The binder, an antibody Fv, covered a surface of loops, helices and a short stretch of strand on a rhodanese-related sulfurtransferase from Sphingobacteriaceae. This surface mixes hydrophobic side chains with histidines, acidic residues and exposed backbone. All structures and binding effects below are predictions, not measurements, and may be mistaken.

Target sequence: MESISAIELKQRISNNDSLIMIDVRDNIEFHSFNIGGIHVPLGKLENYIEDCDLDKQDEIVVICQRGLRSKTAAVILLNKGFMNVRNLSGGLLALRKASMN

Starting design: VH: QVQLVQSGAEVKKPGSSVKVSCKASGGGPDLYMISWVRQAPGQGLEYLGYIDIYSGNTNYNEKFKGRVTITADKSTSTAYMELSSLRSEDTAVYYCARSSLVINPPPDGMYVWGQGTMVTVSS VL: DVVMTQSPLSLPVTLGQPASISCRSSQSVENIVGQTLLNWFQQRPGQSPRRLIYKVSNRDSGVPDRFSGSGSGTDFTLKISRVEAEDVGVYYCMQSLQYPMTFGQGTKLEIK

Backbone model:
């Protein structure tokens, strides 16, 4: 399982890179604040990926608030055969901190 | 080229329900969500809610207090908005609009709109 | 909810003259990665809304370059450098950062 740092993710977004992100936070968290991407709460992720159109070779960044739930999400994706899954280290809190500096 | 085609106009009695469809065609396999917006005659635009076509997740504007239900059929690329307990104040044109779920290009926020569905609520 | 306030609400303009529409948000609509999710829509009489501008200043494909958007923080502006007859309609700003997404009241542009 590979991670992506907040600094790298910020650079990719600043460079207008097209990214597939899956935010696995709950509904309240996502609707109060987010940076876009696909919203799939962690408990629904397995059902979502069985029926999704995502290519197994697509780069997918998984995110949550602190980077812990998204580690679980990354394992789920890898077990389903996704080959290029990266967990945002430290989650959105780390990204917020990196963007303030 | 993405097009959103909505179901035809409806005339309804107070207390009934209406279900408007919004079928997407073209535009390839982009990850997207469908939002619903209404416009009463001579009035501005009012957001009702959205559905993420792939996850099935929804968000609703609390102003409607559970009267709105948004669903989707991914196999037909069709979203539905149902408004229950209709009142005369619900007379409006109802629009669907598509937003991208990909960060950066393509751009965020209601970049394609359906043609609108007139819903008239009268006794 | 984020309140979007437009001014003026009615804007009579002479053909060929510039027009300017202000939109103010009740709070920042910038996400943590520096994107400001402020959009402008045009609704011609009898038509569906059409997006003109996204992320403050980016014109959609097919939008004439006489339309421009600017602003930062909570204050945003849509400008039309030379108004044409086809520009008649209602213009809306919208924020798409927080749910529910919210629109301004609309600005009705008319040729006087």
């Amino acid at each position: 399982m590979e991670s992506i740092s907040a600094i790298e993710l910020k650079q990719r977004i600043s460079n207008n890179d097209s990214l597939i992100m899956i935010d696995v936070r709950d509904n309240i968290e996502f609707h109060s604040f987010n940076i876009g991407g696909i919203h799939v709460p962690l408990g629904k992720l397995e059902n979502y990926i069985e029926d999704c159109d995502l290519d197994k070779q697509d780069e997918i960044v998984v995110i949550c608030q602190r980077g812990l739930r998204s580690k679980t999400a990354a394992v789920i994706l890898l077990n389903k055969g996704f080959m290029n899954v990266r967990n945002l280290s430290g989650g959105l809190l780390a990204l917020r901190k990196a963007s303030m500096n | 080229q993405v097009q959103l085609v909505q179901s035809g106009a409806e005339v309804k009695k107070p207390g009934s329900s209406v279900k408007v469809s919004c079928k997407a065609s073209g535009g390839g396999p982009d990850l997207y969500m469908i939002s619903w917006v209404r416009q009463a005659p001579g009035q501005g635009l009012e957001y009702l809610g959205y559905i993420d076509i792939y996850s099935g997740n929804t968000n609703y504007n609390e102003k409607f207090k559970g009267r709105v239900t948004i669903t989707a059929d991914k196999s037909t690329s069709t979203a539905y908005m149902e408004l229950s307990s209709l009142r005369s104040e619900d007379t409006a044109v109802y629009y669907c609009a598509r937003s991208s779920l990909v960060i950066n290009p393509p751009p965020d926020g209601m970049y394609v709109w359906g043609q609108g569905t007139m819903v008239t609520v009268s006794s | 909810d984020v309140v979007m306030t437009q001014s003026p609400l009615s804007l009579p303009v002479t053909l060929g003259q510039p027009a300017s529409i202000s939109c103010r948000s009740s709070q920042s609509v910038e996400n943590i990665v520096g994107q400001t999710l402020l959009n402008w829509f045009q609704q011609r009489p009898g038509q569906s809304p059409r997006r003109l501008i996204y992320k403050v200043s980016n014109r959609d494909s097919g939008v004439p370059d006489r339309f421009s958007g600017s602003g930062s923080g909570t204050d945003f502006t849509l400008k039309i450098s030379r108004v044409e007859a086809e520009d008649v309609g209602v213009y809306y700003c919208m924020q798409s950062l927080q749910y529910p997404m919210t629109f301004g009241q609309g600005t009705k542009l008319e040729i006087k």

Binder residues are marked VH or VL and numbered sequentially along each chain. Each trial was made from, and compared with, the best design so far, called the baseline.

## Trial 1: VH L101Y

VH L101Y, in CDR-H3, underperformed the starting design in silico. The leucine had rested against target I38, whereas the tyrosine lay against target G37 and formed a backbone-to-backbone hydrogen bond with it. The new bond apparently did not make up for the lost aliphatic contact.

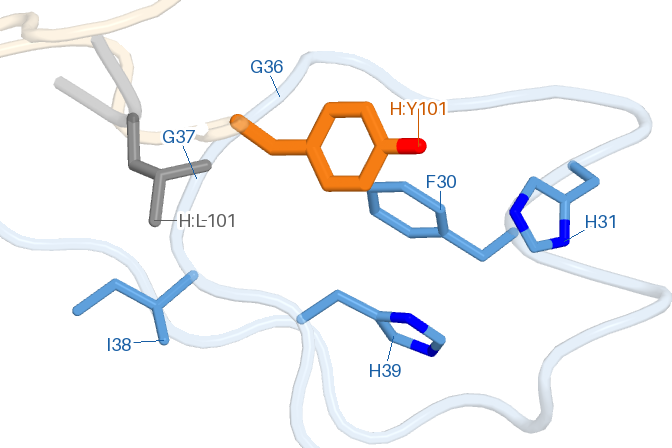
VH L101Y near target G37 and I38, with the old side chain gray, the new one orange and target residues blue. The close-ups each come from a single predicted structure, whose polar contacts are dashed; a bond that most other predictions lack is treated as absent in the text.

## Trial 2: VH N57R

The CDR-H2 replacement VH N57R was predicted to be highly damaging. The asparagine had hydrogen-bonded to both the backbone and side chain of target H39. The arginine could not be placed reliably, but a long, charged side chain may be too much for this spot.

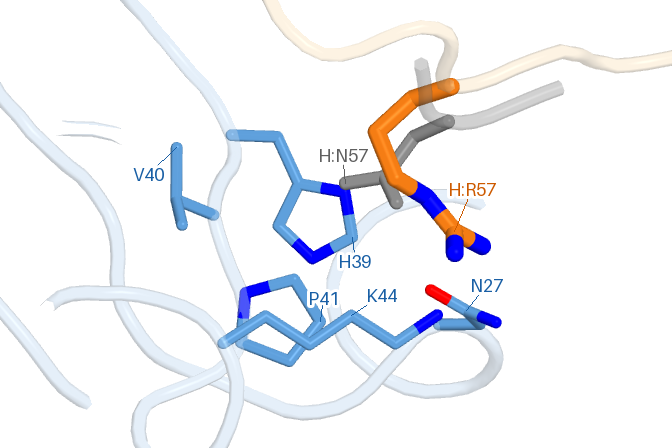
VH N57R beside target H39, P41 and K44.

## Trial 3: VH V102W

With VH V102W in CDR-H3, predicted affinity was lower. The valine had sat against target S18, in a loop. No dependable geometry emerged for the tryptophan, so crowding by its large ring is only a possible explanation.

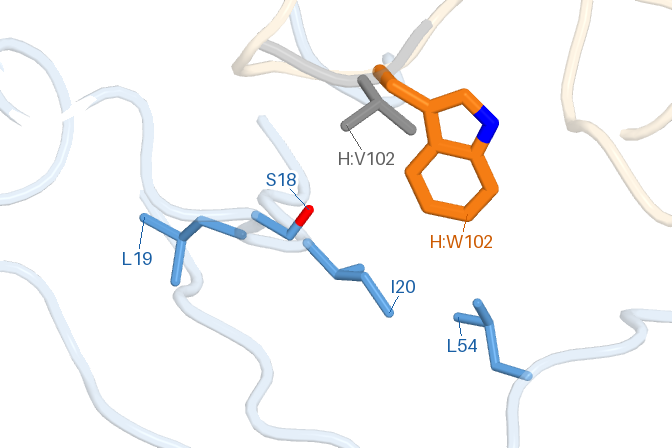
VH V102W with target S18, L19 and I20.

## Trial 4: VH D52T and VL I32W

Combining VH D52T in CDR-H2 with VL I32W in CDR-L1 was far inferior by the score. The aspartate had only grazed target I38 and H39. The isoleucine had nestled among target F33, I35, L95 and R96, its backbone hydrogen-bonded to target S99. Neither new residue had a trustworthy position. Tryptophan may have overfilled that largely hydrophobic site, but neither replacement was tested alone.

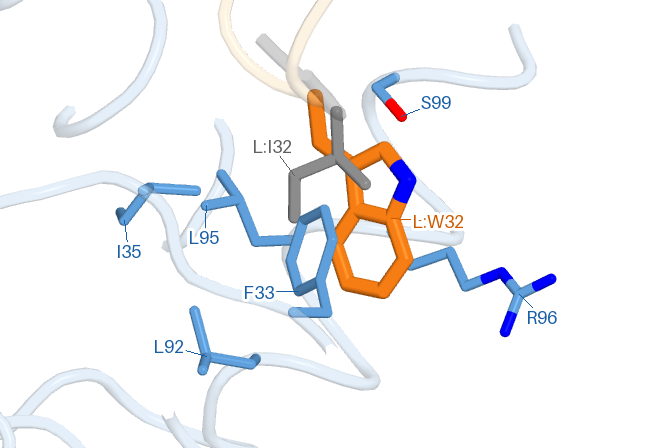
VL I32W among target F33, I35, L95 and R96.

## Trial 5: VL V33N

The modelled interface deteriorated sharply with VL V33N in CDR-L1. The valine had made nonpolar contact with target I13 and L95. Although the asparagine's placement was uncertain, an amide would probably pay to shed its water beside side chains that offer no hydrogen bonds.

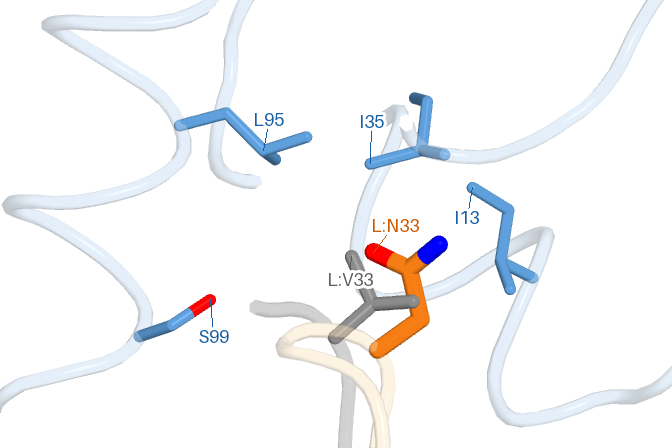
VL V33N near target I13 and L95.

## Trial 6: VL Y99Q

VL Y99Q, in CDR-L3, was inferior by the score. The tyrosine had leaned on target H31, while the glutamine made no lasting contact with the target. A broad, rigid ring probably meets the histidine better than a flexible amide does.

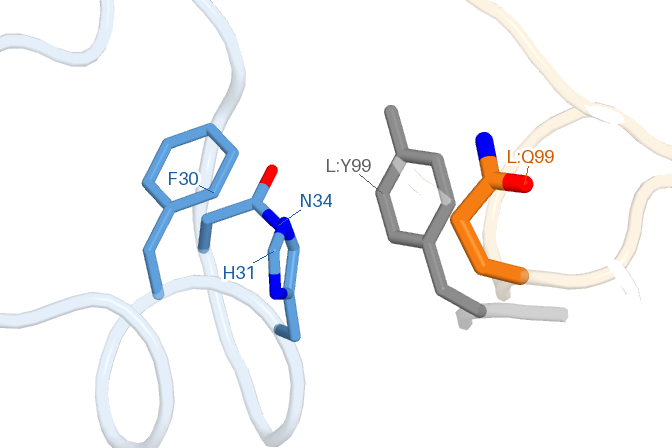
VL Y99Q beside target F30, H31 and N34.

## Trial 7: VH S55P and VH N59E

Together, the CDR-H2 replacements VH S55P and VH N59E greatly underperformed in silico. The serine had hydrogen-bonded to the backbone of target H39 and touched target Y48, and the asparagine had lain against target H31. The new residues could not be modelled with confidence. Proline lacks a hydrogen-bond donor and constrains the loop, while glutamate adds a charge, so either could have contributed.

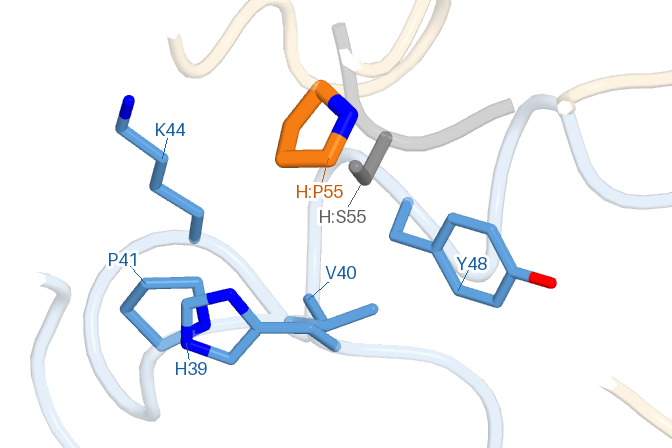
VH S55P near target H39 and Y48.

## Trial 8: VH D52E

VH D52E, in CDR-H2, outperformed the starting design in silico and became the baseline. Where the aspartate had scarcely reached target I38 and H39, the glutamate packed against H39 and hydrogen-bonded to its backbone. An extra methylene seems to have supplied the reach without changing the charge. Elsewhere, VH I103 lost contact with target I13.

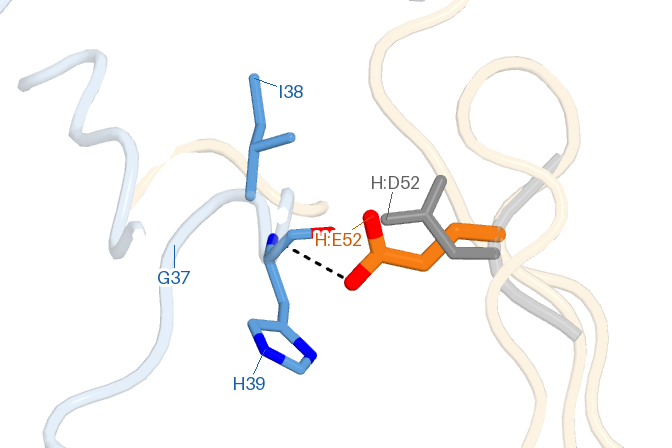
VH D52E alongside target G37, I38 and H39.

## Trial 9: VH L101S and VH N104T

Predicted affinity was much lower with VH L101S and VH N104T, both in CDR-H3. The serine kept the leucine's contact with target I38 but not the one it had with G37 in this baseline. The asparagine had hydrogen-bonded to the backbones of target I13 and D17 and touched N16, whereas the threonine merely brushed target S18 and L19. VH L31 also lost target I20, while VH N57 gained a hydrogen bond to target K44. The missing backbone bonds are a plausible cause, though the two replacements' effects cannot be separated.

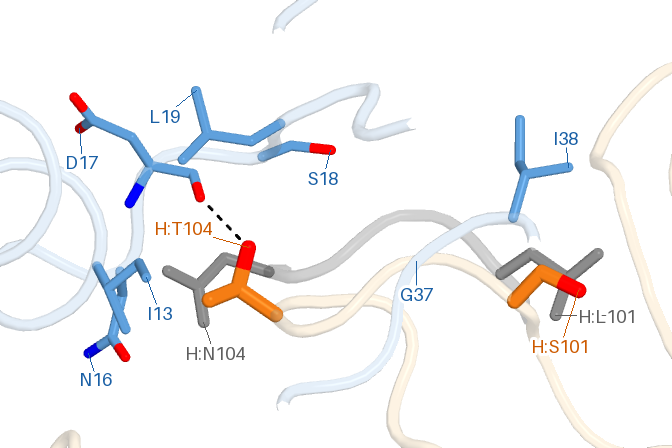
VH N104T and VH L101S with target I13, D17, G37 and I38.

## Trial 10: VH N57S

VH N57S, in CDR-H2, was far superior by the score and was carried forward. The serine gave up the asparagine's bond to the backbone of target H39, but still hydrogen-bonded to its side chain and now packed against it. VH E52 also gained contact with target I38. Taken with the arginine result, this suggests that a small polar residue lets the loop settle closer.

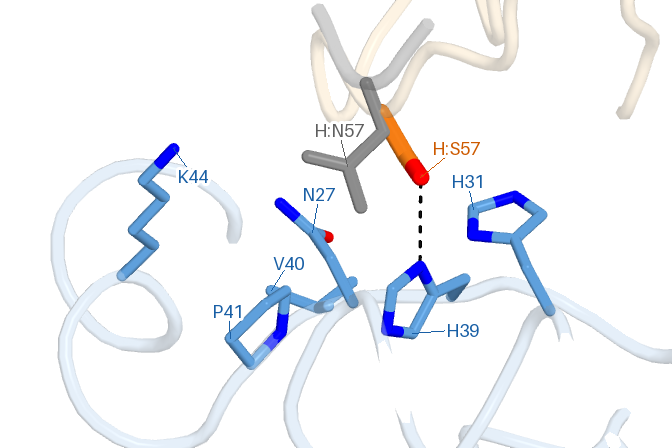
VH N57S near target N27, H31 and H39.

## Trial 11: VH E52L

VH E52L, in CDR-H2, made the modelled interface deteriorate severely. The glutamate had packed against target I38 and H39 and bonded to the H39 backbone, while the leucine hardly met H39. VH S55 lost its contacts with target H39 and Y48, and VH L31 lost target L54, although VH L101 gained a backbone hydrogen bond with target G37. Since both aspartate and leucine fell behind glutamate, this position appears to need reach and a polar tip together.

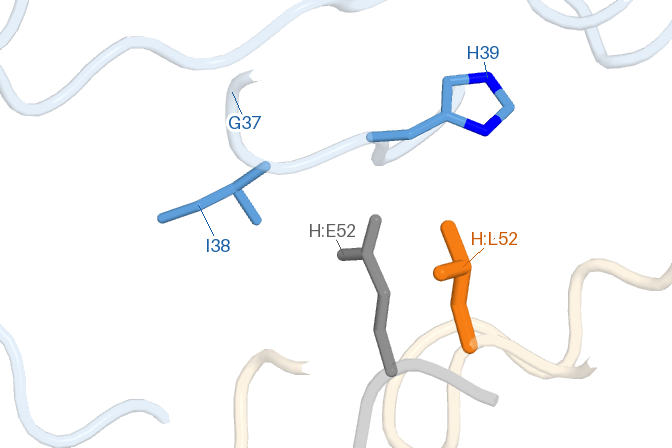
VH E52L beside target G37, I38 and H39.

## Trial 12: VH S55G

The replacement VH S55G, in CDR-H2, was predicted to be strongly damaging. Glycine lost the serine's hydrogen bond to the backbone of target H39 and kept only a glancing contact with target Y48. VH I103 newly touched target G37, but that apparently could not offset the missing hydroxyl and a possibly looser loop.

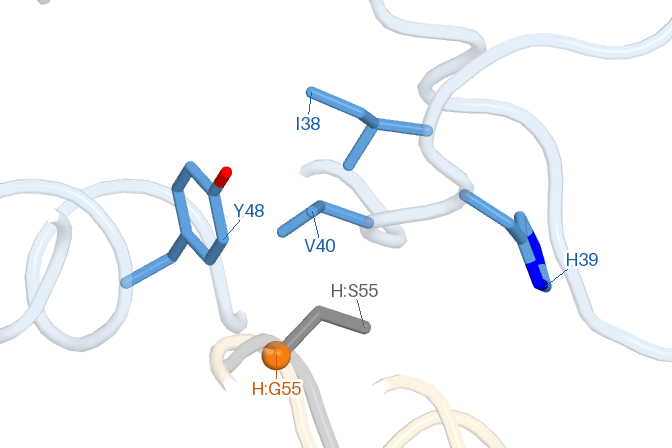
VH S55G with target H39, V40 and Y48.

## Trial 13: VH Y54M

VH Y54M, in CDR-H2, was predicted to be tolerated, with about the same result as the baseline, and was not kept. Methionine preserved the tyrosine's contact with target Y48 and added target D51, while VH P29 lost target D53. An aromatic ring therefore seemed dispensable here.

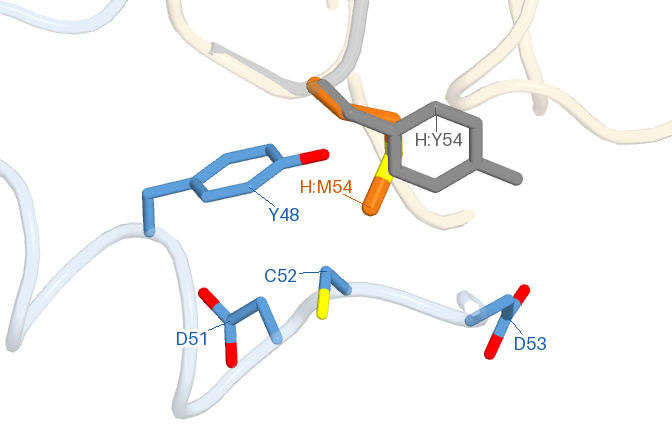
VH Y54M near target Y48, D51 and D53.

## Trial 14: VH G28N and VH Y54G

With VH G28N in CDR-H1 and VH Y54G in CDR-H2, the modelled interface improved, and both entered the baseline. VH G28 had made no stable contact, but the asparagine hydrogen-bonded to the backbone of target D53. VH G54 kept little of the tyrosine's contact with target Y48. Instead, VH D30 gained a hydrogen bond to target Y48 and packed against it and target C52.

In exchange, VH P29 lost target D53, VH L31 lost target I38, and framework residue VH K74 lost its salt bridge to target D51. Removing the ring may have made room for CDR-H1, but neither replacement can be credited alone.

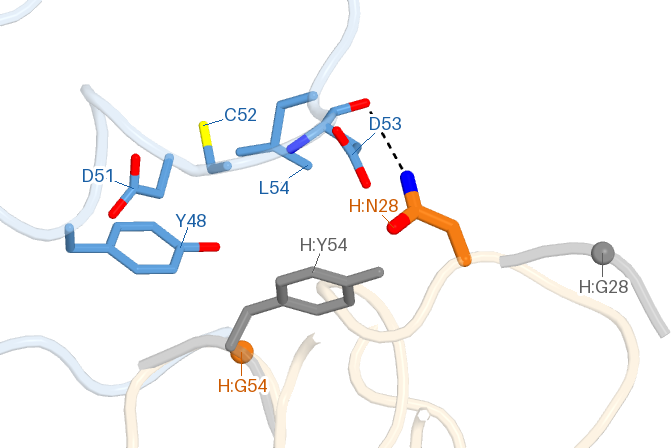
VH Y54G and VH G28N with target Y48, C52 and D53.

## Trial 15: VH Y50N

Predicted affinity was essentially unchanged by VH Y50N in CDR-H2, and the baseline kept its tyrosine. That residue had packed against target H31 and hydrogen-bonded to it, whereas the asparagine had no persistent target contact. A new hydrogen bond from VH N59 to target H31 may have compensated.

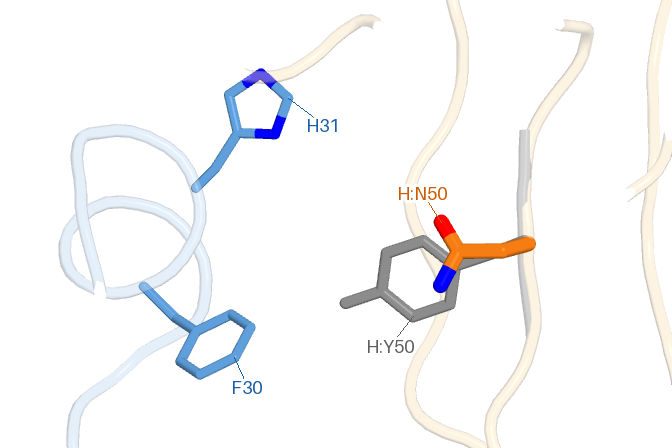
VH Y50N beside target F30 and H31.

## The final design and what the target favors

The best design came from trial 14 and carried VH G28N, D52E, Y54G and N57S, with VL unchanged. It far outperformed the starting design in silico, and its interface was predicted with confidence.

Final design: VH: QVQLVQSGAEVKKPGSSVKVSCKASGGNPDLYMISWVRQAPGQGLEYLGYIEIGSGSTNYNEKFKGRVTITADKSTSTAYMELSSLRSEDTAVYYCARSSLVINPPPDGMYVWGQGTMVTVSS VL: DVVMTQSPLSLPVTLGQPASISCRSSQSVENIVGQTLLNWFQQRPGQSPRRLIYKVSNRDSGVPDRFSGSGSGTDFTLKISRVEAEDVGVYYCMQSLQYPMTFGQGTKLEIK

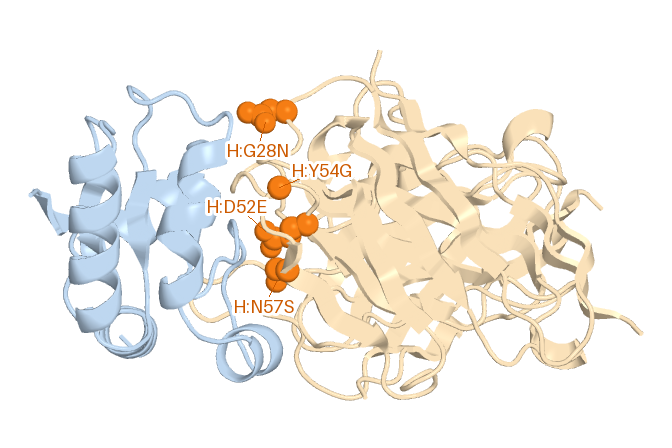
The final complex, with the target pale blue, the binder pale orange and side chains that differ from the start as orange spheres.

The predictions favored closely fitted polar residues around target H39: a long glutamate at VH 52 and small serines at VH 55 and 57. They also favored keeping aliphatic side chains at VL 33 against target I13 and L95, at VH 101 against target I38 and at VH 102 against target S18, plus an aromatic ring at VL 99 against target H31.

Evidence from paired replacements was less direct, but supported isoleucine at VL 32, asparagines at VH 28 and 104 that bond to target backbone, and glycine at VH 54. VH 50 and 54 each accepted a different kind of side chain. The predictions argued against added bulk at VH 57, 101 or 102, a polar amide at VL 33, and removal of the hydrogen-bonding groups at VH 52 or 55.